# Reading the interface of a minibinder against a trypanosomatid anti-silencing protein

The binder covers a patch of β-strands and neighboring loops on an anti-silencing protein a-like protein from Trypanosomatidae. This surface mixes nonpolar side chains with charged groups and exposed backbone.

Target sequence: MATRVELQKVQVMGANPTKFDDPIRLHIVLEVFENPPKEAIDVTFTWSPVWDFPVDQELDEMEVGPLTTLGRHEFTIESDPPSVVDIPDPTGPTALIVSLRYKGREFLHIGYNITVTCDGDLPDVFTSAEQLTRHLGKCYPKVRDISWDEPTPEPPPPSASDSESTPDSAGAPSKRARREGGASS

Starting binder, 66 residues: MILKEARFYLKDGRWIIVRLEEDDDGEKYGNLIFERDGEEEYIFEFDYTIPFDYVVKLVKRKIERR

Structure prediction before any mutation:
Amino acid sequence: MATRVELQKVQVMGANPTKFDDPIRLHIVLEVFENPPKEAIDVTFTWSPVWDFPVDQELDEMEVGPLTTLGRHEFTIESDPPSVVDIPDPTGPTALIVSLRYKGREFLHIGYNITVTCDGDLPDVFTSAEQLTRHLGKCYPKVRDISWDEPTPEPPPPSASDSESTPDSAGAPSKRARREGGASS
Amino acid sequence: MILKEARFYLKDGRWIIVRLEEDDDGEKYGNLIFERDGEEEYIFEFDYTIPFDYVVKLVKRKIERR
Repeated sequence: MATRVELQKVQVMGANPTKFDDPIRLHIVLEVFENPPKEAIDVTFTWSPVWDFPVDQELDEMEVGPLTTLGRHEFTIESDPPSVVDIPDPTGPTALIVSLRYKGREFLHIGYNITVTCDGDLPDVFTSAEQLTRHLGKCYPKVRDISWDEPTPEPPPPSASDSESTPDSAGAPSKRARREGGASS
Repeated sequence: MILKEARFYLKDGRWIIVRLEEDDDGEKYGNLIFERDGEEEYIFEFDYTIPFDYVVKLVKRKIERR
């Protein structure tokens, strides 16, 4: 069973551990073995608090590629960090989830265990990330064989849409710009 | 090999366990484990450079704030 695209390497770039609010940078190496895909790869970064916080925080979305040649492709992707004001308790166990999709189908899922520690006393409410350090730990990559040549799946009905089924009209995103206005919202 | 552990009961019928372990190569690491009816599920691994008592403190805080 041959996969069209395989993950060769994923590496955290920059310091680790590092400040909670530093950008998150990953270097990814993929290998294309046959029939190079002709469209771009959609990448999402998601900050997922462990078990006690049910709402994931989507950090960033971007496109890479397309991966138009056979062989090795390398790229570095960068996400904005999570916002501390949107997280009731940012300390402790957390996961970073990086998802690569082609035509809405996830072929690569990268999970990182992250521990967030706090220098000094733990405040009841975090209004800044100044005391917070993130420690990216074990990486859990999963590669899936997908239907590379089929058209984008039909989106769900509009009233239930806006889930992770990627409609074509949302398929032209730029990388989410880092906000300069501070931590409101 | 288990070096230390702390256990906390969750209202949903599970225990959460913070466990400091050492692997065959002598590397130490902390694990977060759910346990129900004697069955353990390892759900999260902490870096060993974070002190065990500090990890326990963070987990306890999360449980108490639920």

The binder's strands rest against target Val50, Trp51 and Pro93, while its helix runs past target Asp89, Thr117 and Leu122. All structures and binding outcomes here come from computation, not measurement. Each design changes the binder and is compared with the baseline, the best design so far.

## Design 1: Asn31Phe/Val55His

Asn31Phe/Val55His is predicted to be beneficial and becomes the baseline. Position 31, on the third strand, has no steady target contact before or after. In the helix, His55 reaches target Thr115, which the shorter valine does not.

Binder Phe46 gives up its packing on Thr115, while binder Glu45 gains a hydrogen bond to target Tyr140 and binder Leu58 meets target Thr91. The histidine's reach may help, but neither change is tested alone.

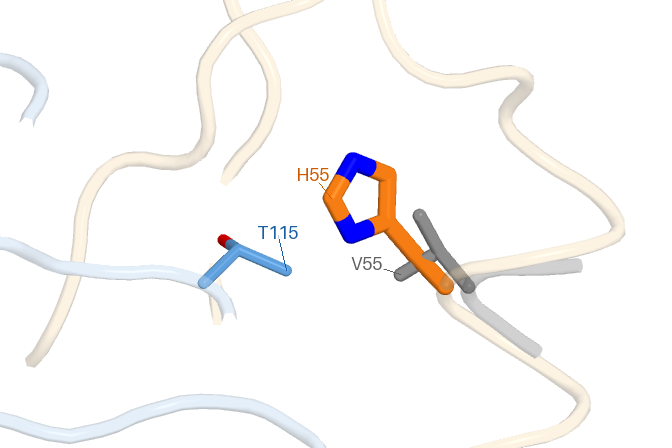
Val55His beside target Thr115, with the old side chain in gray, the new one in orange and target residues in blue. In every panel, a dashed line is a polar contact in that particular model; the text counts only contacts that most of the models share.

## Design 2: Ile63Val

Ile63Val outperforms the baseline in silico and is carried forward. Both side chains pack from the helix onto target Trp51. Binder Arg66 now touches that ring too, while binder Phe46 loses its packing on target Pro93. Valine is one carbon smaller and still nonpolar, so it may let its neighbors fit more closely around the tryptophan.

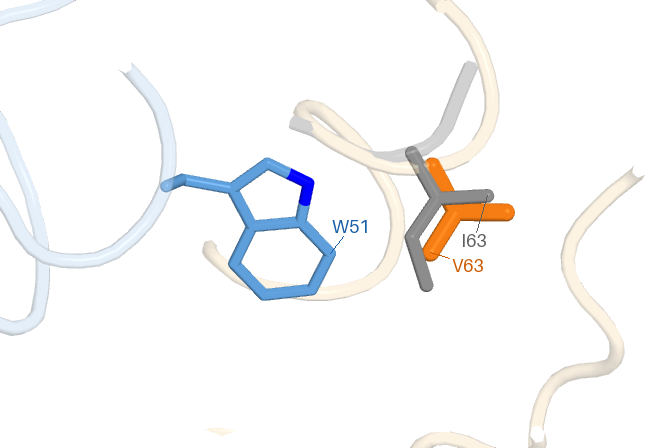
Ile63Val beside target Trp51, with the old binder laid onto the new pose.

## Design 3: Ile16Met

The predicted effect of Ile16Met is negative, so Ile16 stays. Either residue packs from the second strand onto target Trp51, but here the pose shifts and binder Val63 loses that ring. New contacts with target Asp52, Pro93 and Leu122 do not compensate. The setback may reflect this rearrangement more than any inability of methionine to cover tryptophan.

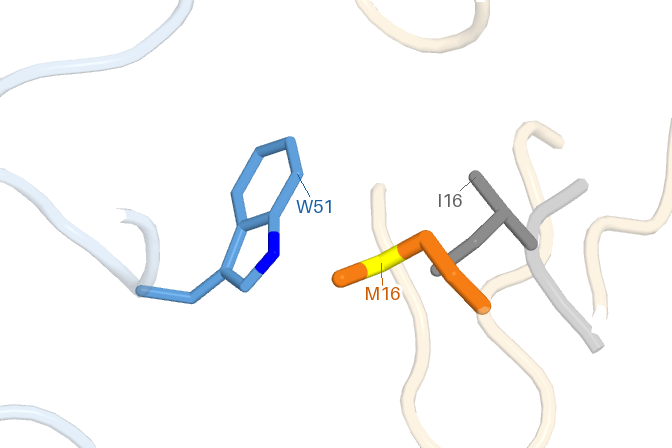
Ile16Met beside target Trp51.

## Design 4: Phe34Glu/Val63Glu

Phe34Glu/Val63Glu is predicted to be deleterious and is dropped. Phe34, on the third strand, and Val63 both pack on target Trp51. Glu34 makes no steady contact, Glu63 only grazes the ring, and binder Arg66 also lets go of it. Carboxylates prefer water to a broad aromatic face, which probably explains the loss, though the two changes cannot be separated.

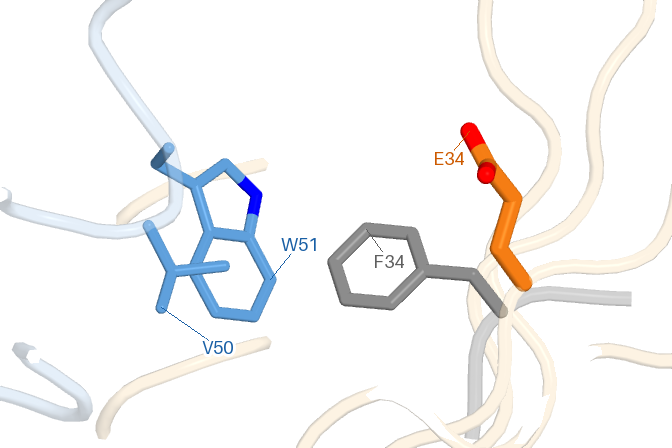
Phe34Glu with target Val50 and Trp51.

## Design 5: Tyr9Lys

Tyr9Lys is predicted to be neutral, and the baseline stands. Position 9 lies on the first strand, where neither residue steadily touches the target. That is probably why trading an aromatic ring for a positive charge matters so little.

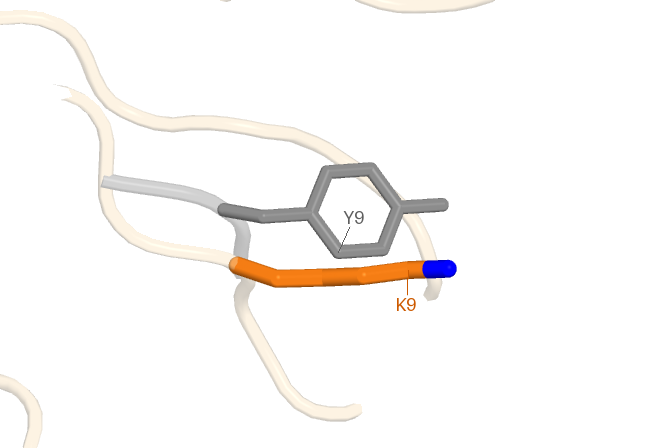
Tyr9Lys, with no target residue close enough to be drawn.

## Design 6: Tyr42Asn/Arg65Ala

Tyr42Asn/Arg65Ala underperforms in silico and is not kept. Tyr42, on the fourth strand, packs on target Ala183 and hydrogen-bonds to its backbone, whereas Asn42 merely brushes target Ser185. Those residues lie in a probably flexible tail, so the contacts deserve caution.

In the helix, Arg65 hydrogen-bonds to the backbone of target Asp124, which an alanine side chain cannot do. Either loss could be responsible.

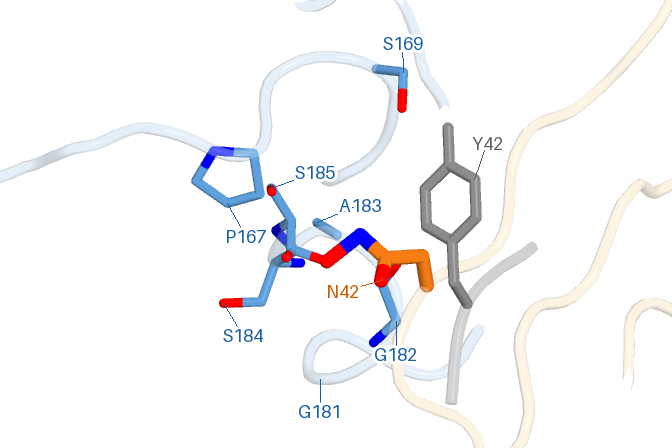
Tyr42Asn with target tail residues including Ala183, Ser184 and Ser185.

## Design 7: Tyr29Arg/Tyr48Leu

The predicted effect of Tyr29Arg/Tyr48Leu is positive, making this the new baseline. Neither tyrosine has a steady target contact, nor does Leu48 in its loop. Arg29, on the third strand, brings a like charge near target Lys138, which would normally be unfavorable, and binder Leu32 loses target Pro93. The contacts do not explain this gain.

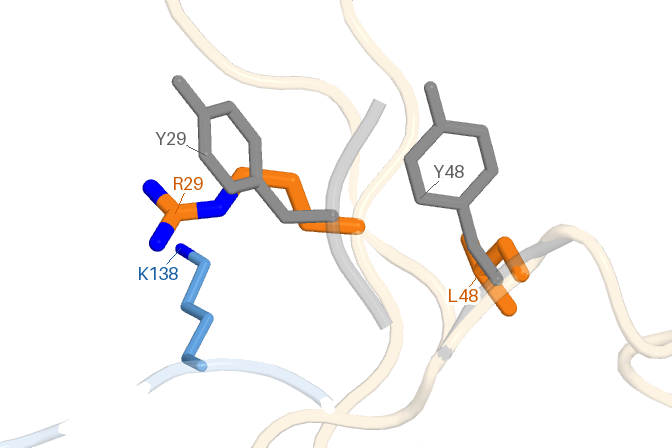
Tyr29Arg/Tyr48Leu with target Lys138.

## Design 8: Ile16Met

On the present baseline, Ile16Met is predicted to be neutral and is not adopted. Methionine again takes over the packing on target Trp51, this time without disturbing the pose or other contacts. Comparison with design 3 suggests that the position can accept another nonpolar side chain, depending on the rest of the binder.

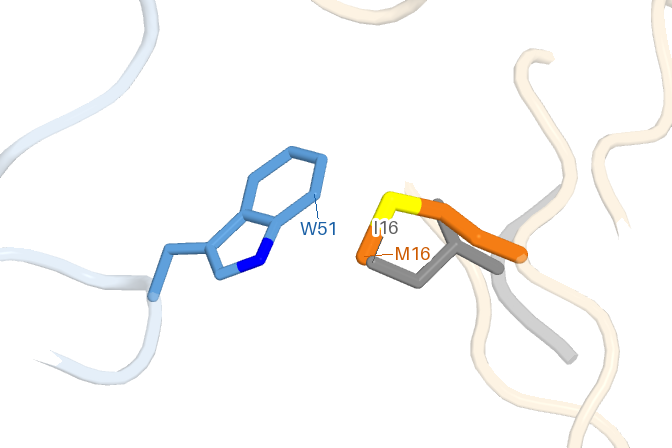
Ile16Met and target Trp51.

## Design 9: Leu32Met/Arg61Gln

Leu32Met/Arg61Gln underperforms the baseline in silico and is discarded. Met32, on the third strand, keeps target Trp51 and adds target Pro93. In the helix, Arg61 forms a salt bridge with target Asp89, packs on target Leu122 and hydrogen-bonds to the backbone of target Pro123. The shorter, uncharged glutamine keeps only the packing.

The pose shifts, with gains at target Val50 but losses at target Thr91, Thr117 and Leu122. Losing arginine's polar links is a plausible cause, although Met32 may contribute.

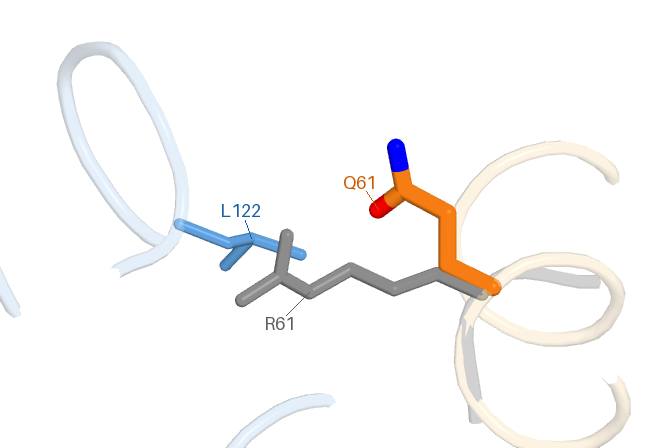
Arg61Gln beside target Leu122, with the old binder laid onto the new pose.

## Design 10: Glu27Ile

Glu27Ile makes no appreciable difference in silico, so Glu27 remains. Neither residue at this third-strand position steadily contacts the target. Binder Arg29 is no longer close to target Lys138, and binder Lys62 stops packing on target Asp89. These differences may be minor or may cancel.

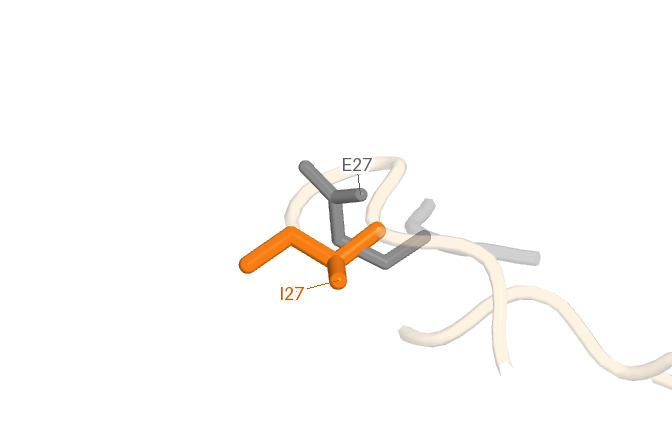
Glu27Ile, with no target residue near enough to be shown.

## Design 11: Arg66Gln

Arg66Gln is predicted to be beneficial and joins the baseline. The binder's terminal arginine forms a salt bridge with target Asp52, while glutamine makes no steady contact. Losing a contact does not explain an improvement, but an exposed salt bridge at a mobile chain end may be worth little to begin with.

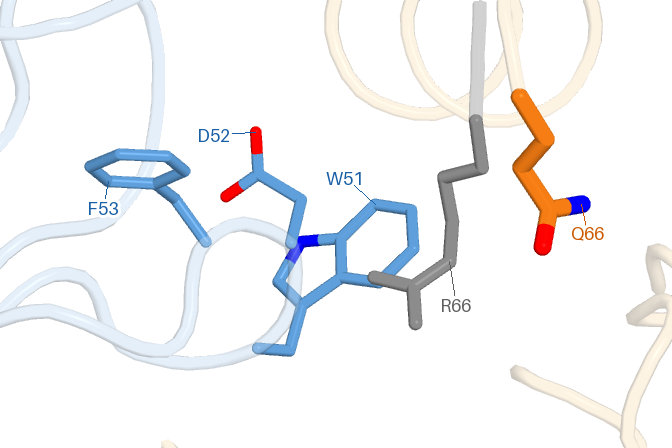
Arg66Gln with target Trp51, Asp52 and Phe53.

## Design 12: Arg61Lys

Arg61Lys has a negative predicted effect, and arginine is retained. Lysine keeps the charge and the packing on target Leu122, yet loses the links to target Asp89 and Pro123. Binder Arg65 takes these over, at the cost of its salt bridge with target Asp124.

This isolated change suggests that charge is not enough at position 61. Arginine's long, forked guanidinium end can engage a carboxylate and a backbone carbonyl together.

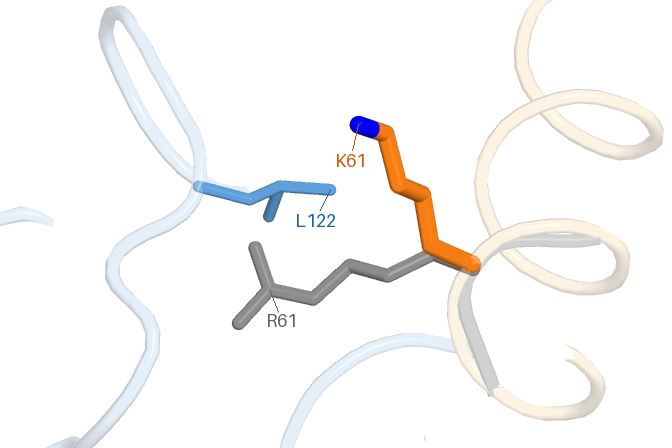
Arg61Lys beside target Leu122, with the old binder laid onto the new pose.

## Design 13: Tyr54Phe

Tyr54Phe is predicted to be strongly deleterious and is rejected. In the helix, Tyr54 packs on target Thr117 and hydrogen-bonds to the backbone of target Cys118. With phenylalanine, the binder cannot be placed on the target with confidence, so no new contacts can be trusted. Only a hydroxyl has been removed, suggesting that its hydrogen bond helps anchor the binder.

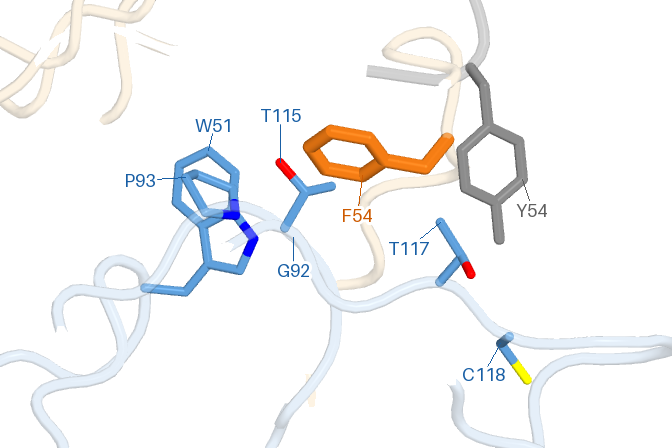
Tyr54Phe with target residues including Thr115, Thr117 and Cys118.

## Design 14: Phe46His/Tyr54Lys

Phe46His/Tyr54Lys underperforms by a wide margin in silico, leaving the baseline in place. Loop position 46 trades a faint contact with target Pro93 for an equally faint one with target Thr115. Lys54 still packs on target Thr117 but lacks the bond to target Cys118. Binder Leu58 also loses target Leu122, and binder Lys62 loses target Asp52, despite added packing by the strands.

The result fits design 13 in pointing to the tyrosine's hydrogen bond, though His46 may share the cost.

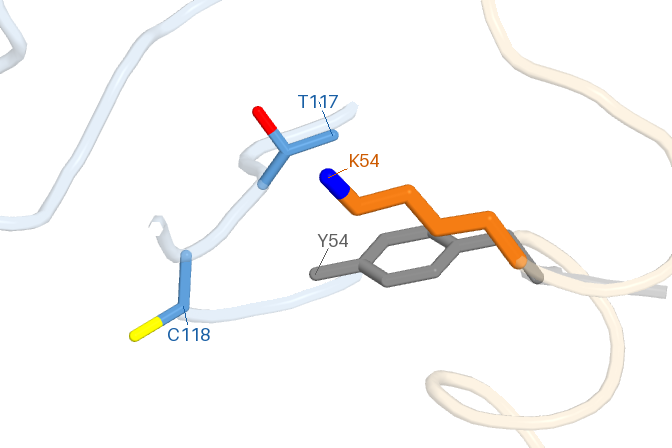
Tyr54Lys with target Thr117 and Cys118.

## Design 15: Phe44Ile/Arg61Phe

The predicted effect of Phe44Ile/Arg61Phe is strongly negative, and both changes are dropped. On the fourth strand, Ile44 keeps target Val50 and Asn113 but misses target Pro93, which the larger ring reaches. Phe61 packs on target Leu122 but has no polar group for target Asp89 or Pro123.

The pose shifts, and binder Arg65 again swaps its salt bridge from target Asp124 to Asp89. Lost packing and lost polar links may both count.

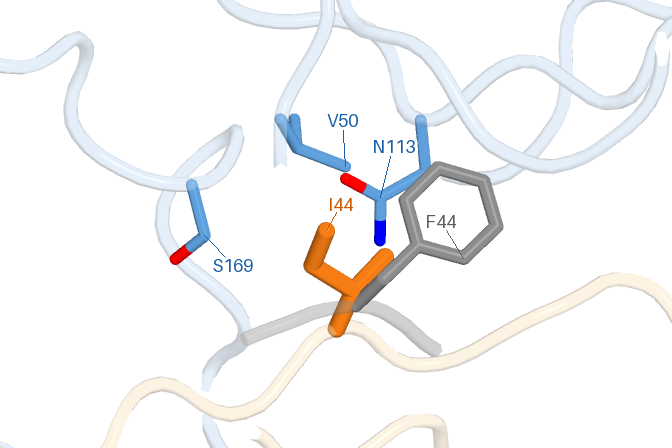
Phe44Ile with target Val50, Asn113 and Ser169, with the old binder laid onto the new pose.

## What the target wants from a binder

The best design is design 11, which carries Tyr29Arg/Asn31Phe/Tyr48Leu/Val55His/Ile63Val/Arg66Gln. It far outperforms the starting binder in silico, and its interface is predicted with confidence.

Final sequence: MILKEARFYLKDGRWIIVRLEEDDDGEKRGFLIFERDGEEEYIFEFDLTIPFDYHVKLVKRKVERQ

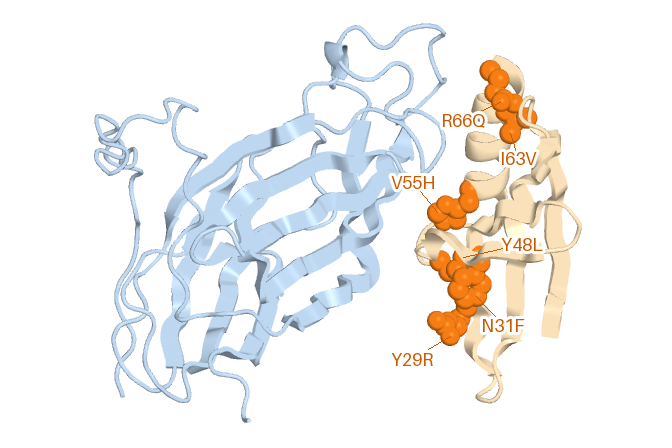
The final complex, with the target in pale blue, the binder in pale orange and side chains that differ from the start as orange spheres.

The predictions favor tyrosine at binder position 54, with a ring for target Thr117 and a hydroxyl for the Cys118 backbone. They favor arginine at position 61, spanning target Asp89, Leu122 and Pro123. Around target Trp51, they favor nonpolar residues at binder positions 16, 32, 34 and 63, with valine preferred to isoleucine at 63.

Other modelled contacts are not tested in isolation. Binder Phe44 covers target Val50 and Pro93, while binder Ile50 and His55 meet target Thr115, and binder Leu58 meets target Leu122. Binder Glu45, Lys62 and Arg65 supply opposite charges for target Lys138, Asp52 and Asp89, and Asp124, respectively.

The predictions argue against placing carboxylates on target Trp51, removing the hydroxyl of binder Tyr54, or replacing binder Arg61, even with lysine. Binder positions 9 and 27 appear tolerant, and the salt bridge from position 66 appears dispensable.